Side-chain swaps in a minibinder against an HTH asnC-type domain-containing protein

The starting design was a 64-residue minibinder that sat against its target, an HTH asnC-type domain-containing protein, mainly through one helix and one strand. All structures and binding outcomes here were computed, not measured.

Starting design: NREGRVVKVVRDERGAVFIYVDAERATEADVLAAFARALDVQARGHAAEVVQMPTADFRRVLAQ

Target: MIEKKDLDILGLLEERGKISTKQISRRLRIPQTTVHNRIKKMEKEDIIKGYKVVVNKKAIGKGVGAYIYITVNYPPEDVNFQENMAKKLSLFPEVEEVAIITGETDILVKFYVADTDELNDFVTKKLRSIKGIDKTRTSIIMKQMKG

Here is the predicted structure of the unmutated complex.
């Protein structure tokens, strides 16, 4: 059962990912052993699914971010086609997020590349080469406000 | 020549730019130019999208 202290611990971890259990303990006024045990429990129960860095993409030469909205044209006999396509898309190193969504678009992808040449290569040579892709709308990110 | 056209650029009332591309007939150079234009539009502070589609859908875009 998730408690308020667990949500408070998660909040600090999301804000300050490298924060220590000692620092969490100090800020929340919760014993350090309790913080440690709660984090371990949340990891075991898959409440904490993992840890990752938040990267300044421009600083590593991947300053062009984009969302691509994909419609899928798939055979009716393949009931897993859409999920299998989303899984394939998830394997590209340029791709940060993949979601199967409701509405006119079937799959939404967020990705980062260095420049126009890489953008064209990714969308045209990698993504659109996948069988079943119909229309793609590529929206280049003007400004990333969160994330 | 409308029958040979593989790119159509449309700007809406808000200044957003839509670059429609015939995914089946466009060359690599055509698509690269479309993305370059979208980035230039974005650099000037306007929204841009590149929309790639089958020829049949692109012909409907041309008819509008």
């Amino acid at each position: 059962m998730i408690e308020k202290k667990d949500l408070d611990i998660l909040g600090l971890l999301e804000e300050r990912g490298k924060i220590s259990t000692k620092q969490i303990s100090r800020r929340l006024r919760i014993p350090q052993t309790t913080v440690h045990n709660r984090i371990k429990k949340m990891e075991k129960e898959d409440i904490i699914k993992g840890y990752k860095v938040v990267v300044n993409k421009k600083a590593i030469g991947k300053g062009v971010g984009a969302y691509i909205y994909i419609t899928v044209n798939y055979p009716p006999e393949d009931v897993n086609f859409q999920e299998n396509m989303a899984k394939k898309l998830s394997l590209f190193p340029e791709v940060e997020e993949v979601a199967i969504i409701t509405g006119e678009t079937d799959i939404l992808v967020k990705f980062y590349v260095a420049d126009t040449d890489e953008l064209n290569d990714f969308v045209t040579k990698k993504l659109r080469s996948i069988k079943g892709i119909d229309k793609t709308r590529t929206s280049i990110i003007m400004k990333q406000m969160k994330g | 020549n409308r029958e040979g056209r593989v790119v159509k650029v449309v700007r809406d009332e808000r200044g957003a730019v839509f670059i429609y591309v015939d995914a089946e007939r466009a060359t690599e150079a055509d698509v690269l130019a479309a993305f370059a234009r979208a980035l230039d539009v974005q650099a000037r502070g306007h929204a841009a999208e590149v929309v790639q589609m089958p020829t049949a859908d692109f012909r409907r875009v041309l008819a509008q």

The binder's third strand paired with a target strand, V50 and Q52 making backbone hydrogen bonds to target T138 and T136. Its first helix laid F35 and L39 on a largely hydrophobic patch that included target V64, L119, V123 and I140. Earlier in that helix, E28, V31 and L32 met more polar surface around target D117, N120 and K125.

1. E28D raised predicted affinity and became the running best. On the binder's first helix, E28 had formed a salt bridge with target K125 but lay near the like charge of target D121. The shorter aspartate had neither interaction and only grazed target N120. Contacts shifted along the helix: binder V31 moved from target N120 to T124, and binder L39 reached target L119. Relief of charge repulsion may have outweighed the lost salt bridge.

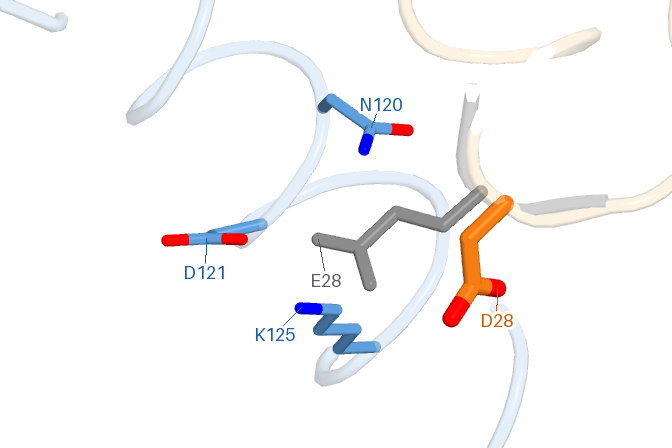
E28D, with the old side chain in gray, the new one in orange, and target N120, D121 and K125 in blue. The close-ups each come from a single predicted structure, whose polar contacts are dashed; the text counts only contacts that most of the models share.

2. V51I/Q52I left predicted affinity about level and was not kept. On the pairing strand, I51 lay against target K135 and R137 as valine had. I52 gave up glutamine's hydrogen bond to target T124 but retained the packing on R128 and the backbone bond to T136. Isoleucine suits a strand, which may explain the tolerance.

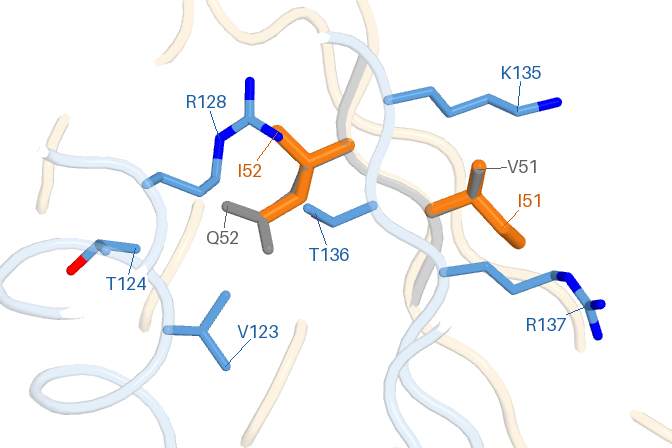
V51I/Q52I with target V123, T124, R128, K135, T136 and R137.

3. With L39K/V50H, predicted affinity fell sharply. The variant could not be placed reliably, so its contacts were unknown. Binder L39 had rested among target V64, T116, L119 and I140, where a lysine charge would probably be costly to bury. Histidine also brought a larger, polar ring into the pairing strand, and either swap could have been responsible.

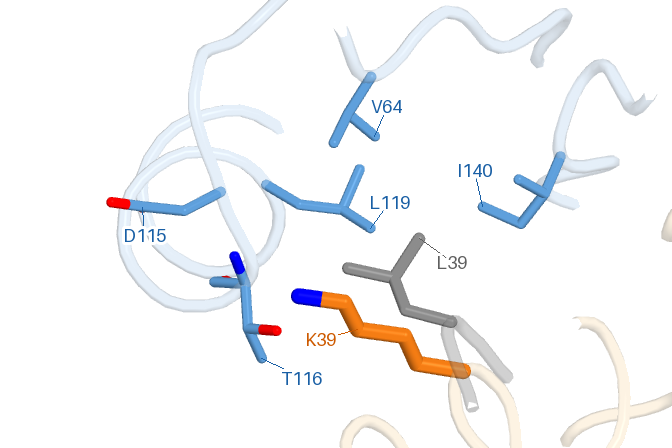
L39K laid onto the earlier design's pose, with target V64, D115, T116, L119 and I140.

4. V50Y/P54Y caused a large fall in predicted affinity, again without a dependable binding position. Binder V50 had paired with target T138, and P54, in the loop after the strand, had touched target D134. A bulky ring at 50 may have crowded the pairing, or losing proline may have loosened the loop.

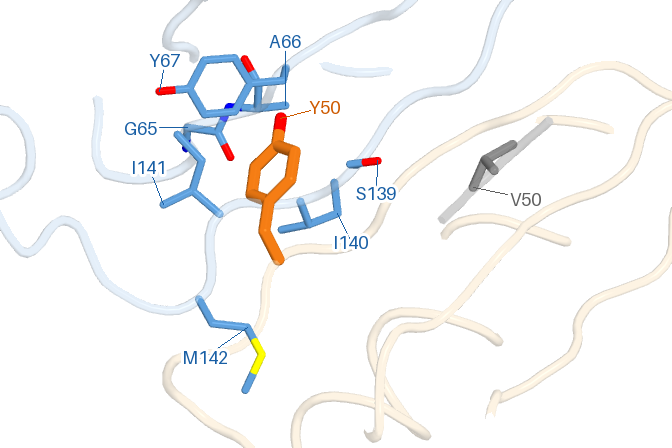
V50Y overlaid on the earlier design's pose, with target G65 to Y67 and S139 to M142.

5. L39Y/A48G sent predicted affinity down steeply. Y39 still met target V64, T116 and I140 but no longer L119, and binder L32 came off target T116. Binder A48 had made a backbone hydrogen bond to target I140, whereas glycine only brushed T138 and I140. A poorly fitting ring and a more flexible strand were both plausible causes.

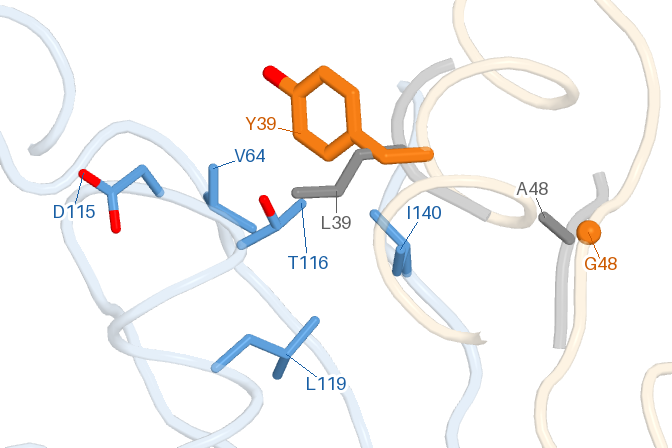
L39Y/A48G with target V64, D115, T116, L119 and I140.

6. L32K alone lowered predicted affinity greatly. Leucine had packed from the binder helix against target T116 and N120. Lysine kept N120 and gained a salt bridge to target D117 but left T116, while binder L39 lost target V64 and L119. The new charge pair apparently could not repay the loss of nonpolar packing.

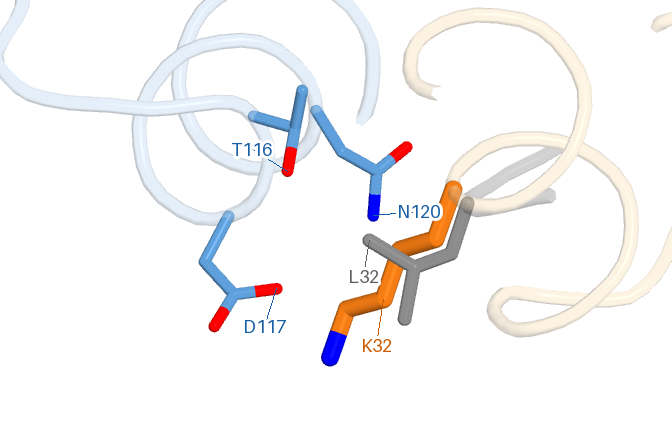
L32K with target T116, D117 and N120.

7. After F18T/A36S, predicted affinity fell. F18, on the binder's second strand, had made no consistent target contact, and threonine only skimmed target R137. Helix position 36 stayed in marginal contact with target T116. Elsewhere, binder F35 lost target N120, and binder Q52 lost its hold on target T124 and R128. Removing the ring may have weakened the binder's internal support for these residues, though that swap was not tested alone.

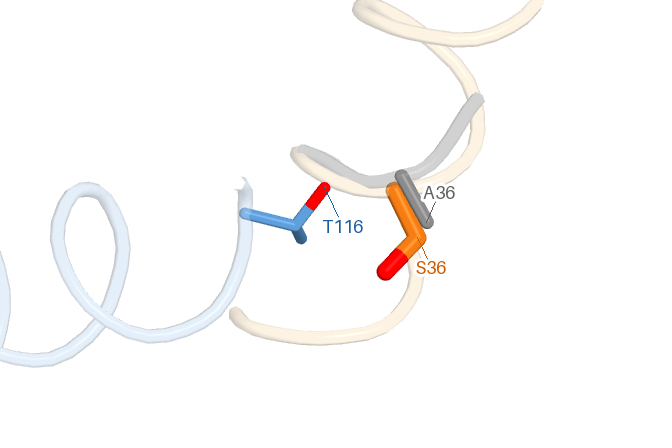
A36S beside target T116.

8. L32Q/Q42Y brought a steep fall in predicted affinity. Q32 traded packing on target T116 for a hydrogen bond to D117, much as lysine had traded it for a salt bridge. Farther along the helix, Q42 had lain against target I140 and M142, but tyrosine kept only M142. The backbone bond between binder A48 and target I140 also disappeared, as did binder L39's contact with target V64, suggesting that both helix and strand were disturbed.

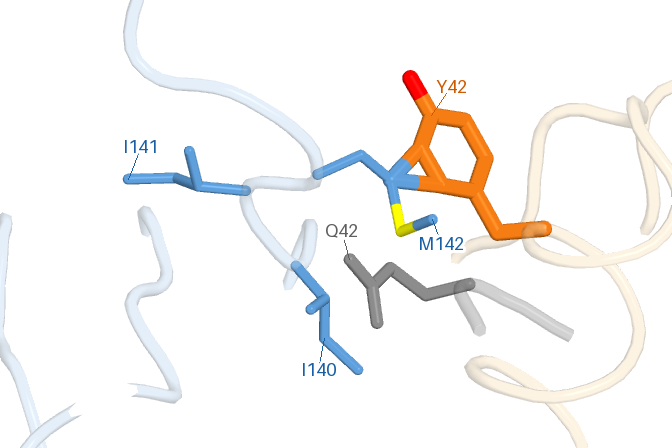
Q42Y with target I140, I141 and M142.

9. V31R/V51I lowered predicted affinity. Both positions kept their target partners, T124 for 31 and K135 and R137 for 51, although binder Q52 lost its hydrogen bond to target T124. Because V51I had been tolerated in round 2, the long, charged arginine was the likelier cause. The contacts explained little, since round 2 had lost the same bond without penalty.

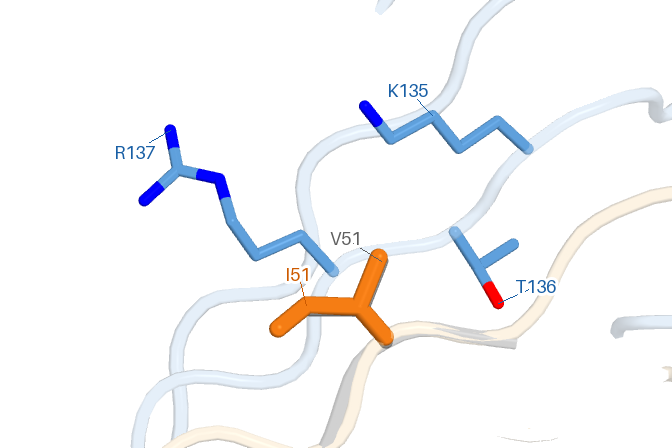
V51I with target K135, T136 and R137.

10. With A38G/V50A, predicted affinity dropped far below that of the running best, and no reliable complex emerged. Binder A38 had only grazed target I140, but glycine tends to destabilize a helix. Alanine at 50 could in principle keep the backbone bond to target T138, yet it favors strands less than valine and fills less space. Either swap may have undermined the binder's shape.

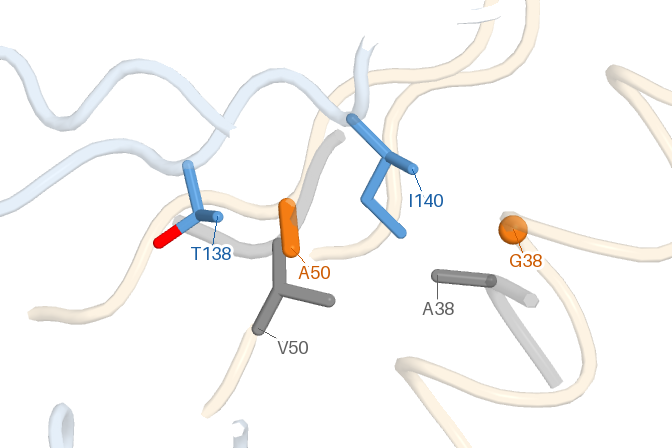
A38G/V50A with target T138 and I140.

11. With V31T/Q42V, predicted affinity rose, and both swaps joined E28D in the running best. T31 kept valine's packing on target T124 and added a hydrogen bond to N120, as its similar shape and extra hydroxyl allow. V42 covered target I140 and M142 as glutamine had, but with a small nonpolar group suited to those side chains. Binder D28 also gained a hydrogen bond to target N120 and a salt bridge to K125, and binder L32 reached target D117. The two swaps' contributions could not be separated.

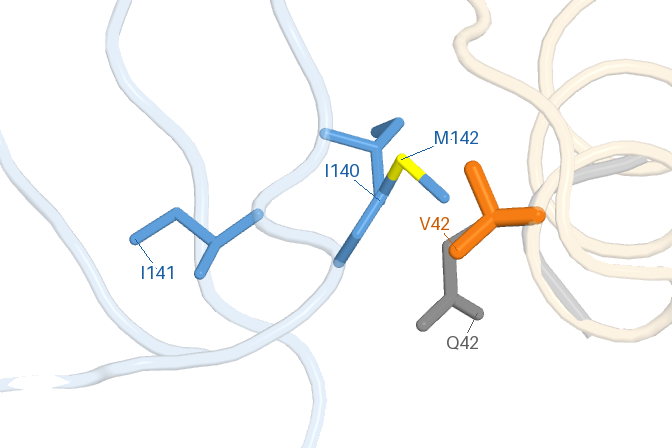
Q42V with target I140, I141 and M142.

12. V42L/Q52N made predicted affinity fall from the new running best. L42 touched the same target pair as valine, I140 and M142. The shorter N52 kept its packing on target R128 and its pairing with T136, but lost hydrogen bonds to T124 and the R128 backbone. Reduced reach at 52 or extra bulk at 42 could have accounted for the result.

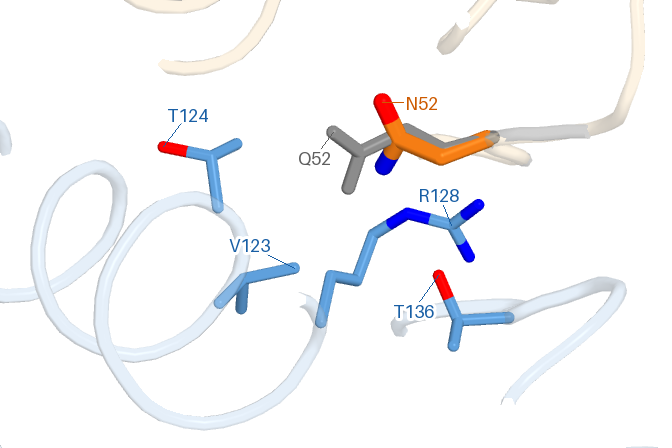
Q52N with target V123, T124, R128 and T136.

13. A36S/Q52I made no clear difference to predicted affinity and was not carried forward. Serine, like alanine, scarcely reached target T116. I52 lost the hydrogen bond to target T124 but preserved the contacts with R128 and T136, again suggesting that the T124 bond was dispensable. Tolerance of A36S here also pointed toward F18T as the cause in round 7.

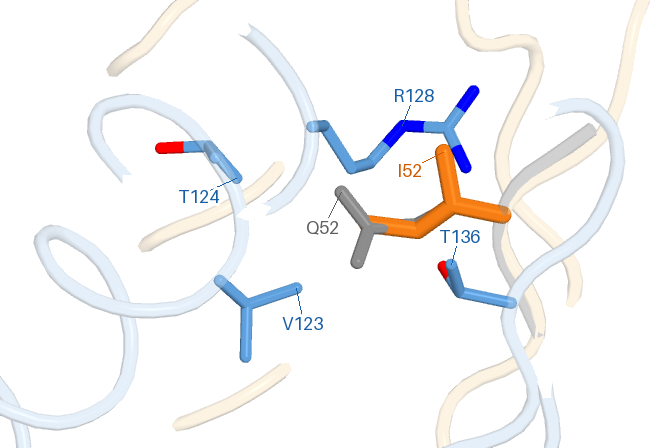
Q52I with target V123, T124, R128 and T136.

14. F35P/E49P cut predicted affinity severely, leaving no trustworthy placement. Binder F35 had packed against target L119, N120, V123 and T138, while binder E49 had formed a salt bridge with target R137 and a hydrogen bond with S139. Proline can replace neither side chain, and its constrained backbone, lacking an amide hydrogen, probably distorted the helix, the strand or both.

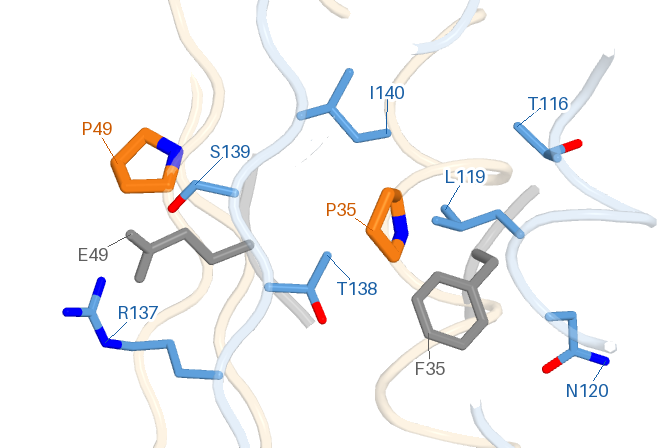
F35P/E49P with target T116, L119, N120 and R137 to I140.

15. Under A47E, predicted affinity held about steady, and the running best stood. Alanine, in the loop before the pairing strand, had just reached target M142, and glutamate lay against it more fully. The added charge found no target partner, which may be why the extra contact brought no clear gain.

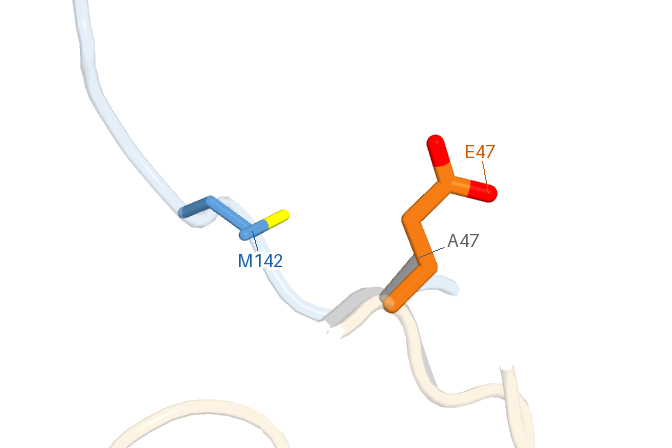
A47E beside target M142.

16. Q52M left predicted affinity essentially unchanged and was not kept. Methionine lost glutamine's hydrogen bonds to target T124 and the R128 backbone, but packed against both residues and maintained the pairing with T136. Nonpolar contact seemed able to stand in for those bonds.

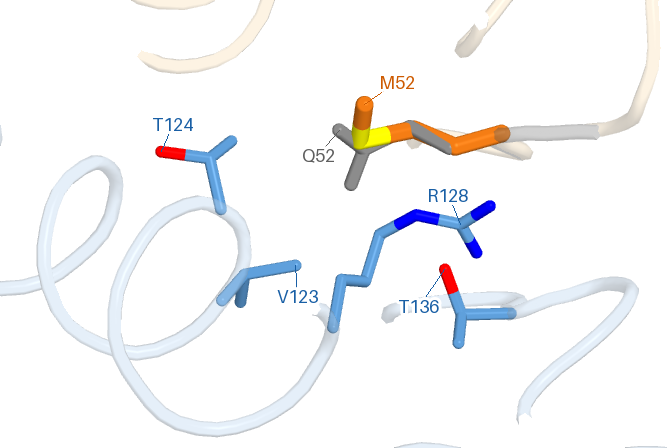
Q52M with target V123, T124, R128 and T136.

The best design overall came from round 11 and carried E28D/V31T/Q42V. Its predicted affinity was far above that of the start, and its interface was modelled with confidence.

Final design: NREGRVVKVVRDERGAVFIYVDAERATDADTLAAFARALDVVARGHAAEVVQMPTADFRRVLAQ

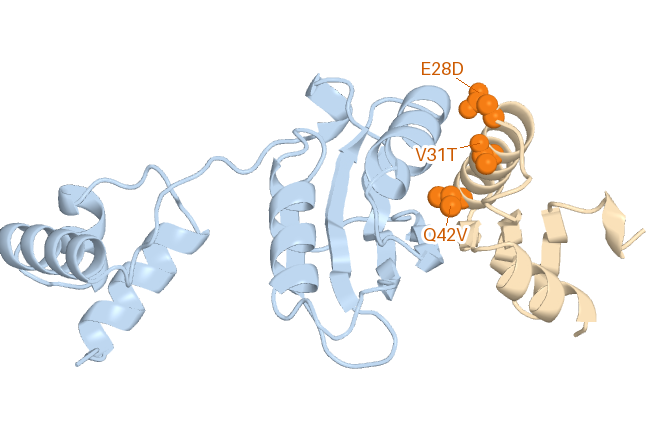
The final complex, with the target in pale blue, the binder in pale orange and the E28D/V31T/Q42V side chains as orange spheres.

Against this target, the predictions favored a helix with a nonpolar center: binder L32, F35 and L39 over target T116, L119, V123, V64 and I140. At the polar end they favored a short acid at binder 28, near target N120 and K125. Threonine at 31, bonding to target N120, was favored together with a compact valine at 42 against target I140 and M142.

They also favored an intact strand pairing, from binder A48, V50 and Q52 to target I140, T138 and T136, with binder E49 opposite target R137. Position 51 accepted valine or isoleucine, and 52 accepted glutamine, isoleucine or methionine. The clearest thing to avoid was lysine at 32, even with its salt bridge. On the less certain evidence of paired swaps, the predictions also disfavored replacing V50 or F18, lysine or tyrosine at 39, arginine at 31, glutamine at 32, leucine or tyrosine at 42, asparagine at 52, and glycine or proline within the contacting helix and strand.